Client: The binder covers a patch of strands, loops and a short helix on a bacterial VOC family protein.

The target sequence is MSFESKDTAAREGKGGGLQINPYLFFNGNCEAAFTYYAEILGGTIVAMLPHEGTPAAEQVPAEWLGKVLHAKLKIGDQFLMASDAPPGRFAPPQGFSVNINIESPQEAERIFEALAKDGKVTMPIGQTFWALRFGMLVDQFGTPWMINCQEAS

The starting 73-residue minibinder is QSKEELLEQFIAAAKEIMESLLEKNKDDKEKQKKIKNAYKKMVDYAKKEVLSQPADYMREVQMRFLMYLSYMQ

The two are predicted to dock like this:
Amino acid sequence: MSFESKDTAAREGKGGGLQINPYLFFNGNCEAAFTYYAEILGGTIVAMLPHEGTPAAEQVPAEWLGKVLHAKLKIGDQFLMASDAPPGRFAPPQGFSVNINIESPQEAERIFEALAKDGKVTMPIGQTFWALRFGMLVDQFGTPWMINCQEAS
Amino acid sequence: QSKEELLEQFIAAAKEIMESLLEKNKDDKEKQKKIKNAYKKMVDYAKKEVLSQPADYMREVQMRFLMYLSYMQ
Repeated sequence: MSFESKDTAAREGKGGGLQINPYLFFNGNCEAAFTYYAEILGGTIVAMLPHEGTPAAEQVPAEWLGKVLHAKLKIGDQFLMASDAPPGRFAPPQGFSVNINIESPQEAERIFEALAKDGKVTMPIGQTFWALRFGMLVDQFGTPWMINCQEAS
Repeated sequence: QSKEELLEQFIAAAKEIMESLLEKNKDDKEKQKKIKNAYKKMVDYAKKEVLSQPADYMREVQMRFLMYLSYMQ
């Protein structure tokens, strides 16, 4: 057993040091979306940088100056990142979902209902043969989510 | 990774993108000027900000600059 391996994993907060952070693109509502996710998931916005005042401002129309060049949301030791795609480069997200694993059925239902508000439920949250609670939705900002609640063991 | 190394890596990446874009647009002098100007302003901003901001924040902002530069193709 190597002390270096254990020390490195402890310092990075996860084994192996690898992090996978979803980077989401919005069509002008990134700030509203990340503010809402921070409230629902108990996170902290650690970056919210508009285009205005940066060199990227010259690459967007005037109405995009206040839109988000880069945002970062911390949830526990994990992060989501996002920005508002410049006009003409936005496409609705397809072919994936952001999956939330939760051990508490009450938290799974709370989070599902909050994310589904003004969105579209694609599979109602409920018990399945593999999960205490499972549900799928597209939220009001266009982000596709899965909520998966399974017993710890 | 030091902030100086981060800046050097960004400049190298941005220059590579700029040079590829200039070649792709070798017959469009107006667009070449826009590409060179964008490159220069992004590098100048990064040089100004890199010592005063956290390294992870600057890395992420610089990534967005590289994306915007690459969109100019």

Consultant: The binder meets that surface with its second and third helices. All structures and binding changes here are computed, with none confirmed by measurement.

Client: The first trial changes the binder's tyrosine 68 to valine. What does the tyrosine touch?

Consultant: It hydrogen-bonds to target His51 and lies against Ala56, Gln59, Val60, Leu69 and Pro86. Predicted binding is much weaker with valine, and no reliable pose emerges. Valine is probably too short to fill this pocket.

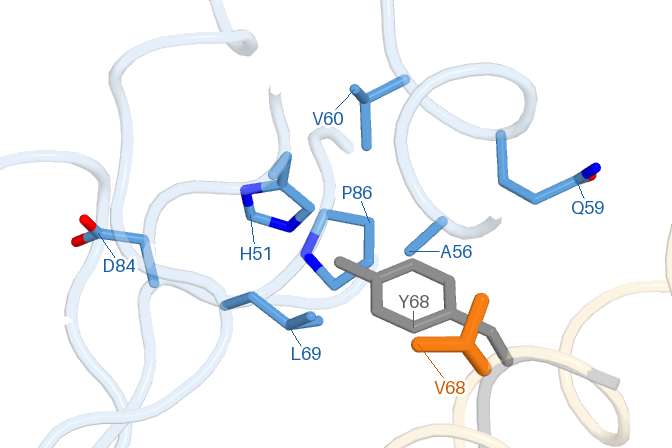
Tyrosine 68 to valine near target His51, Gln59 and Pro86, with the old side chain gray, the new orange and target residues blue. The close-ups each come from a single predicted structure, whose polar contacts are dashed; the text goes by what most predictions agree on, which may be fewer bonds.

Client: What about valine 61 to glutamine, against target Leu49?

Consultant: Predicted binding is reduced. Glutamine still reaches Leu49, but binder Tyr57 loses target Ala47 and binder Glu60 loses target Met81. A longer, polar side chain may suit this greasy spot poorly.

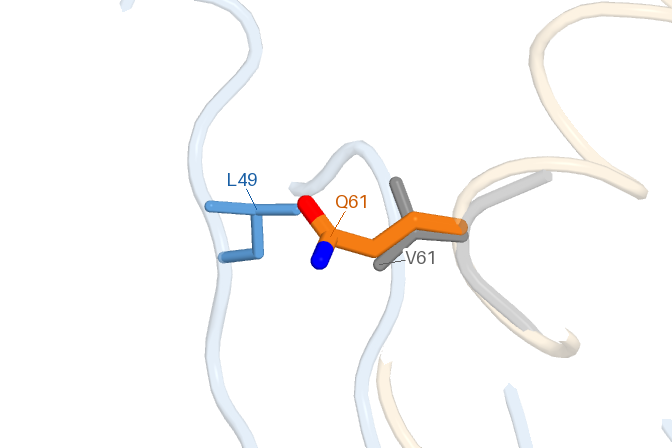
Valine 61 to glutamine beside target Leu49.

Client: And tyrosine 45 to threonine, where the ring rests on target Thr54 and Pro55?

Consultant: The modelled interface deteriorates sharply, leaving no dependable placement. Threonine likely cannot replace a broad ring stacked against proline.

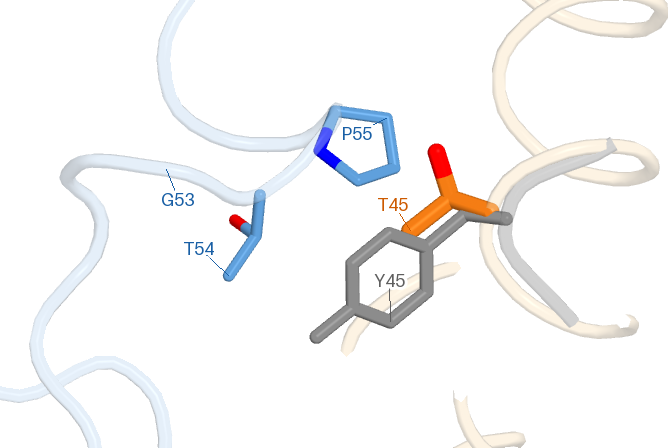
Tyrosine 45 to threonine, overlaid on the earlier pose, near target Thr54 and Pro55.

Client: Suppose we change tyrosine 68 to phenylalanine, in the pocket by target His51.

Consultant: That is expected to reduce affinity. The ring keeps its packing partners but loses the hydrogen bond to His51, suggesting that the hydroxyl matters too.

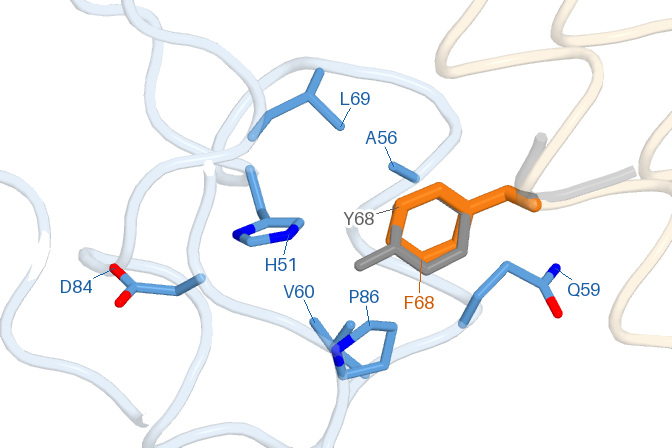
Tyrosine 68 to phenylalanine among target His51, Gln59, Leu69 and Pro86.

Client: Next come tyrosine 45 to valine, aspartate 56 to leucine and glutamate 60 to phenylalanine together.

Consultant: Binder Tyr45 covers target Thr54 and Pro55, while binder Asp56 grazes target Lys72. Binder Glu60 forms a salt bridge with that lysine, hydrogen-bonds to target His70 and touches Met81. Predicted binding is far weaker, with no trustworthy pose. Losing the ring or the charge pair could each contribute.

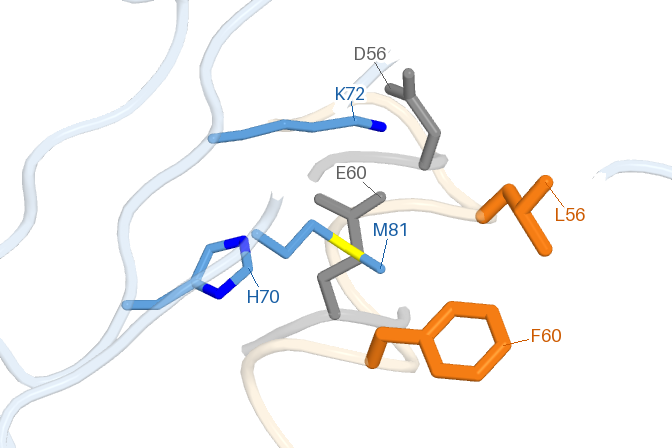
Glutamate 60 to phenylalanine and aspartate 56 to leucine, overlaid on the earlier pose, near target His70, Lys72 and Met81.

Client: How about methionine 42 to leucine, tyrosine 45 to phenylalanine and methionine 72 to arginine?

Consultant: The first two sit on target Pro55, the tyrosine also on Thr54, and the last brushes target Gln59. The variant scores far below the current lead and cannot be placed reliably. No single mutation can be blamed.

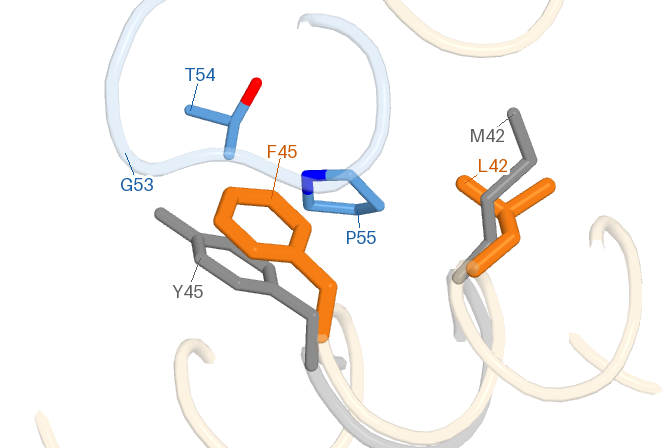
Tyrosine 45 to phenylalanine and methionine 42 to leucine, overlaid on the earlier pose, near target Thr54 and Pro55.

Client: What does arginine 64 to glutamate do?

Consultant: The arginine lies along target Leu69, hydrogen-bonding to its backbone and to Ser83. The mutation is expected to reduce affinity greatly, and the pose becomes uncertain. Glutamate is shorter, cannot donate those bonds and may be repelled by nearby target Asp84.

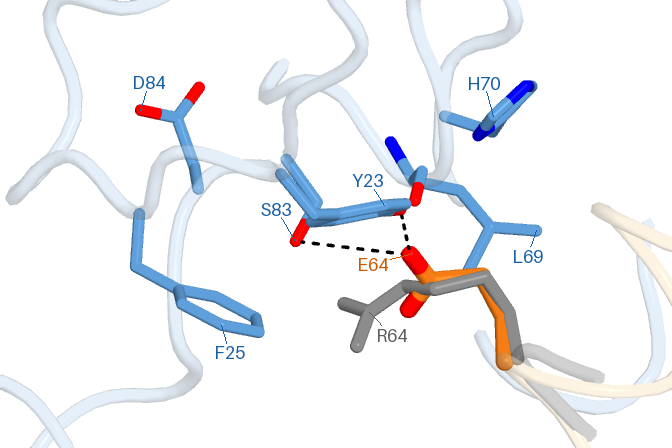
Arginine 64 to glutamate near target Leu69, Ser83 and Asp84.

Client: And phenylalanine 65 to leucine, against target Pro55?

Consultant: Predicted binding is improved, making this the current lead. Leucine retains Pro55, while target Gln59 gains a backbone hydrogen bond with binder Tyr68 and packing with binder Met72. Some contacts with target Phe25, Val60 and Arg89 are lost. The smaller side chain perhaps lets the helix settle toward Gln59.

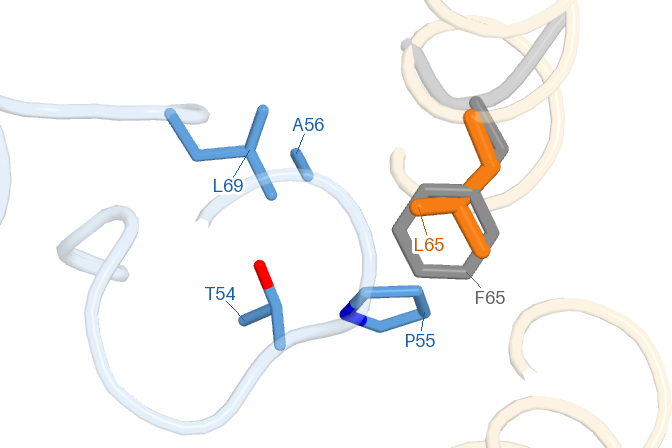
Phenylalanine 65 to leucine near target Pro55, Ala56 and Leu69.

Client: On that design, what about leucine 51 to glutamate, in the second helix?

Consultant: The leucine has no lasting target contact. Predicted binding is essentially unchanged, and the current lead stays. Glutamate makes no steady contact either, which probably explains the tolerance.

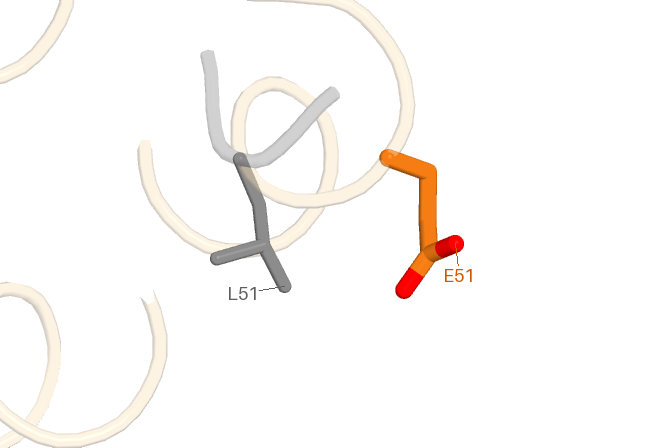
Leucine 51 to glutamate, with the old binder overlaid on the new pose and no target residue close enough to draw.

Client: Now take tyrosine 45 to isoleucine, valine 61 to leucine and tyrosine 71 to aspartate.

Consultant: In order, the originals touch target Thr54 and Pro55, Leu49, and Pro86 and Arg89. The modelled interface deteriorates severely, with no credible pose. Losing the ring at binder position 45 is a plausible cause, though the other mutations may share responsibility.

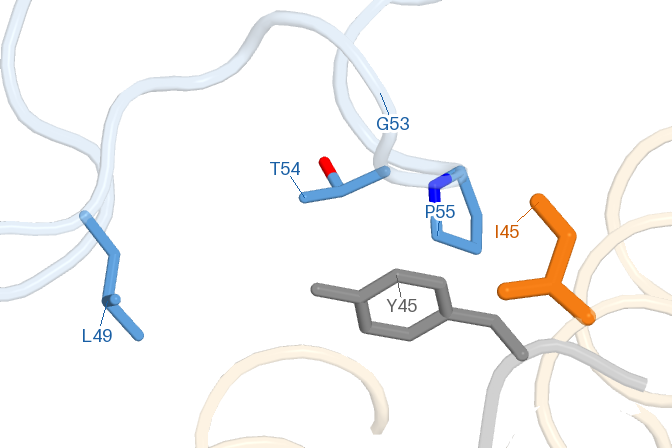
Tyrosine 45 to isoleucine near target Leu49, Thr54 and Pro55.

Client: What about just tyrosine 71 to arginine, beside target Pro86 and Arg89?

Consultant: Predicted binding is weaker. The packing disappears and the new positive charge sits close to Arg89, so repulsion is likely.

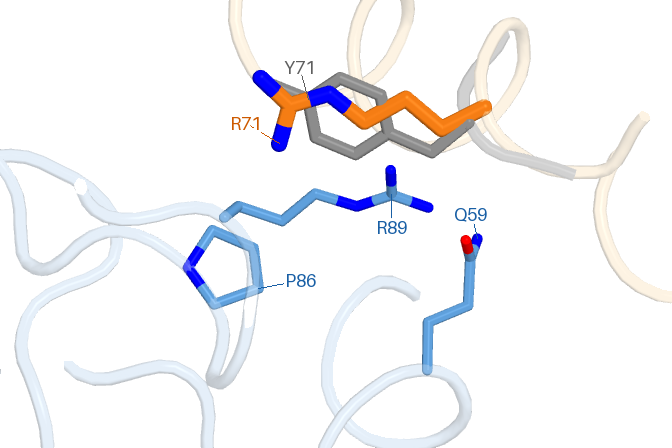
Tyrosine 71 to arginine near target Pro86 and Arg89.

Client: And the binder's leucine 69 to lysine? The leucine only skims target Gln59.

Consultant: Predicted binding is greatly reduced. Lysine finds no steady partner, and binder Tyr68 loses its backbone hydrogen bond to Gln59, although binder Arg64 and Leu65 gain some packing. These shifts do not readily explain so large a drop.

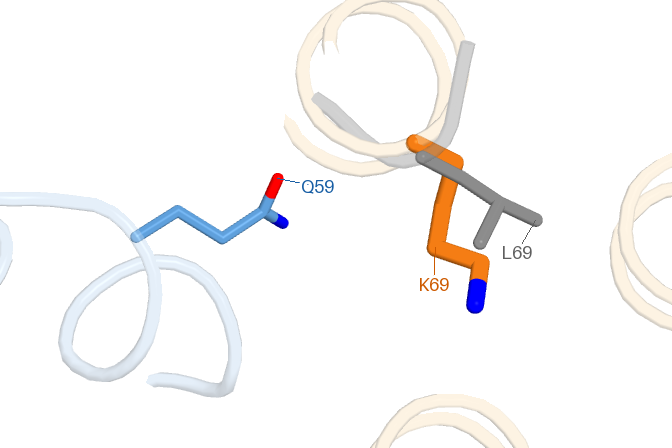
Leucine 69 to lysine near target Gln59.

Client: Consider methionine 42 to tryptophan, tyrosine 57 to valine and tyrosine 71 to tryptophan.

Consultant: The originals contact target Pro55, Ala47, and Pro86 with Arg89, respectively. The combination scores below the current lead. Each replacement keeps those partners, but binder Val61 moves from target Leu49 to His70. The altered sizes may shift the helix, though their effects cannot be separated.

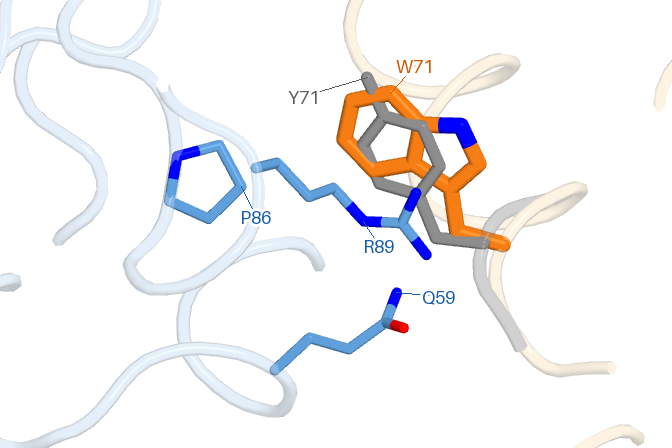
Tyrosine 71 to tryptophan near target Pro86 and Arg89.

Client: What about glutamate 49 to asparagine, leucine 51 to glutamate and methionine 72 to leucine?

Consultant: Only the methionine steadily touches the target, at Gln59. Together they are expected to enhance affinity, and all carry forward into the current lead. Binder Leu72 keeps that contact, the other two still make none, and binder Met67 regains target Phe25. The mutation at 51 was neutral alone, which points toward the other two without singling out either.

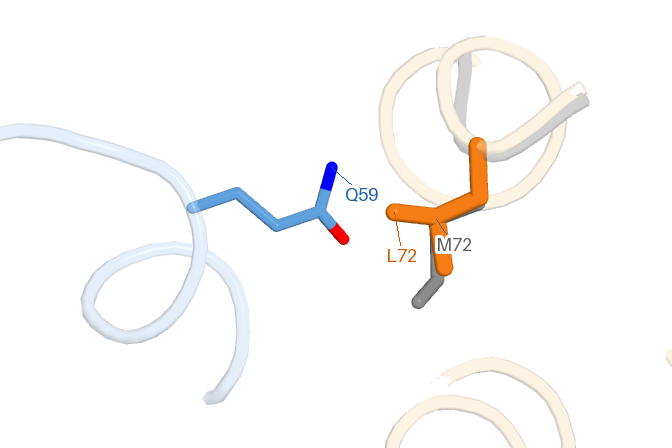
Methionine 72 to leucine beside target Gln59.

Client: From there, how do tyrosine 45 to leucine, arginine 64 to lysine and leucine 72 to histidine fare?

Consultant: The tyrosine covers target Thr54 and Pro55, the arginine bonds to target Leu69 and Ser83, and the leucine meets target Gln59. Predicted binding is much weaker, and no convincing pose remains. Lysine keeps the charge but may not reproduce arginine's hydrogen bonds; the other mutations could equally be responsible.

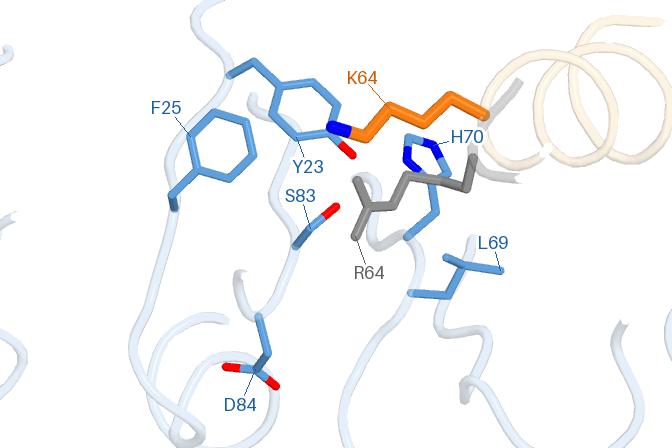
Arginine 64 to lysine near target Leu69, Ser83 and Asp84.

Client: And glutamate 60 to arginine, by target His70, Lys72 and Met81?

Consultant: The glutamate bonds to the histidine and pairs with the lysine. With arginine, the modelled interface deteriorates markedly. Packing on His70 and Met81 survives, but both polar links go. Binder Asp56 pairs with Lys72 instead and binder Arg64 bonds to the backbone of target Asp84, apparently without making up for the charge reversal.

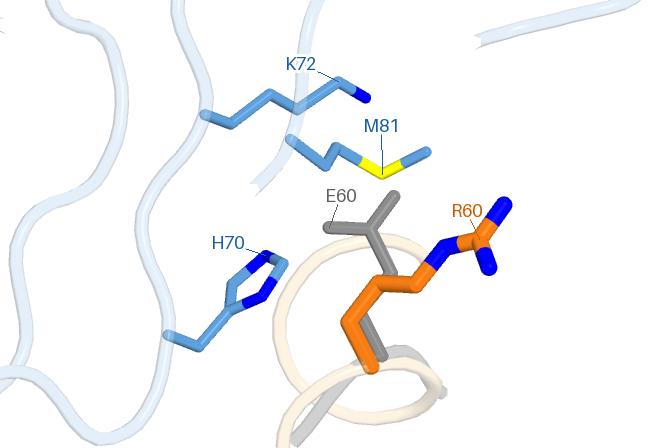
Glutamate 60 to arginine near target His70, Lys72 and Met81.

Client: What about tyrosine 71 to leucine, against target Pro86 and Arg89?

Consultant: Predicted binding is about the same, so the current lead stands. Leucine keeps both partners, binder Met67 trades target Phe25 for Pro86, and binder Tyr68 regains target Val60. Nonpolar packing seems sufficient here, without a ring.

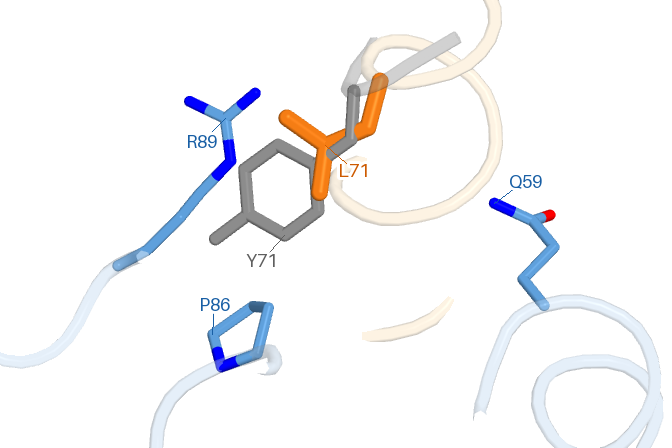
Tyrosine 71 to leucine near target Pro86 and Arg89.

Client: Which design is best overall?

Consultant: The one carrying glutamate 49 to asparagine, leucine 51 to glutamate, phenylalanine 65 to leucine and methionine 72 to leucine. Its predicted binding is far stronger than the starting design's, and its interface is modelled with confidence.

Its sequence is QSKEELLEQFIAAAKEIMESLLEKNKDDKEKQKKIKNAYKKMVDYAKKNVESQPADYMREVQMRLLMYLSYLQ

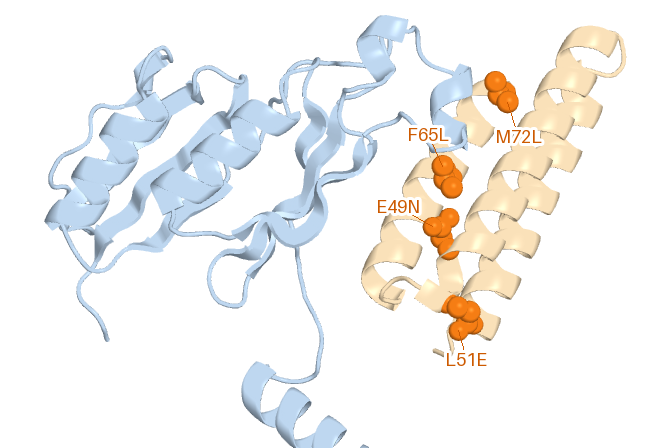
The final complex, with the target pale blue, the binder pale orange and side chains that differ from the start as orange spheres.

Client: So what does this target want from a binder?

Consultant: The predictions favor binder Tyr68, with its ring in the pocket and its hydroxyl toward target His51, and binder Tyr45 over target Thr54 and Pro55. They favor an acid at binder position 60 facing target His70 and Lys72, and arginine at 64 donating hydrogen bonds to target Ser83 and the backbone of Leu69.

Around these anchors, they favor nonpolar packing on the binder: valine at 61, leucine over phenylalanine at 65, leucine at 69, and tyrosine or leucine at 71. Leucine at 72 has support only in combination. They disfavor shrinking the tyrosine at 45 or 68, reversing the charge at 60 or 64, glutamine at 61, and positive charge at 69 or 71.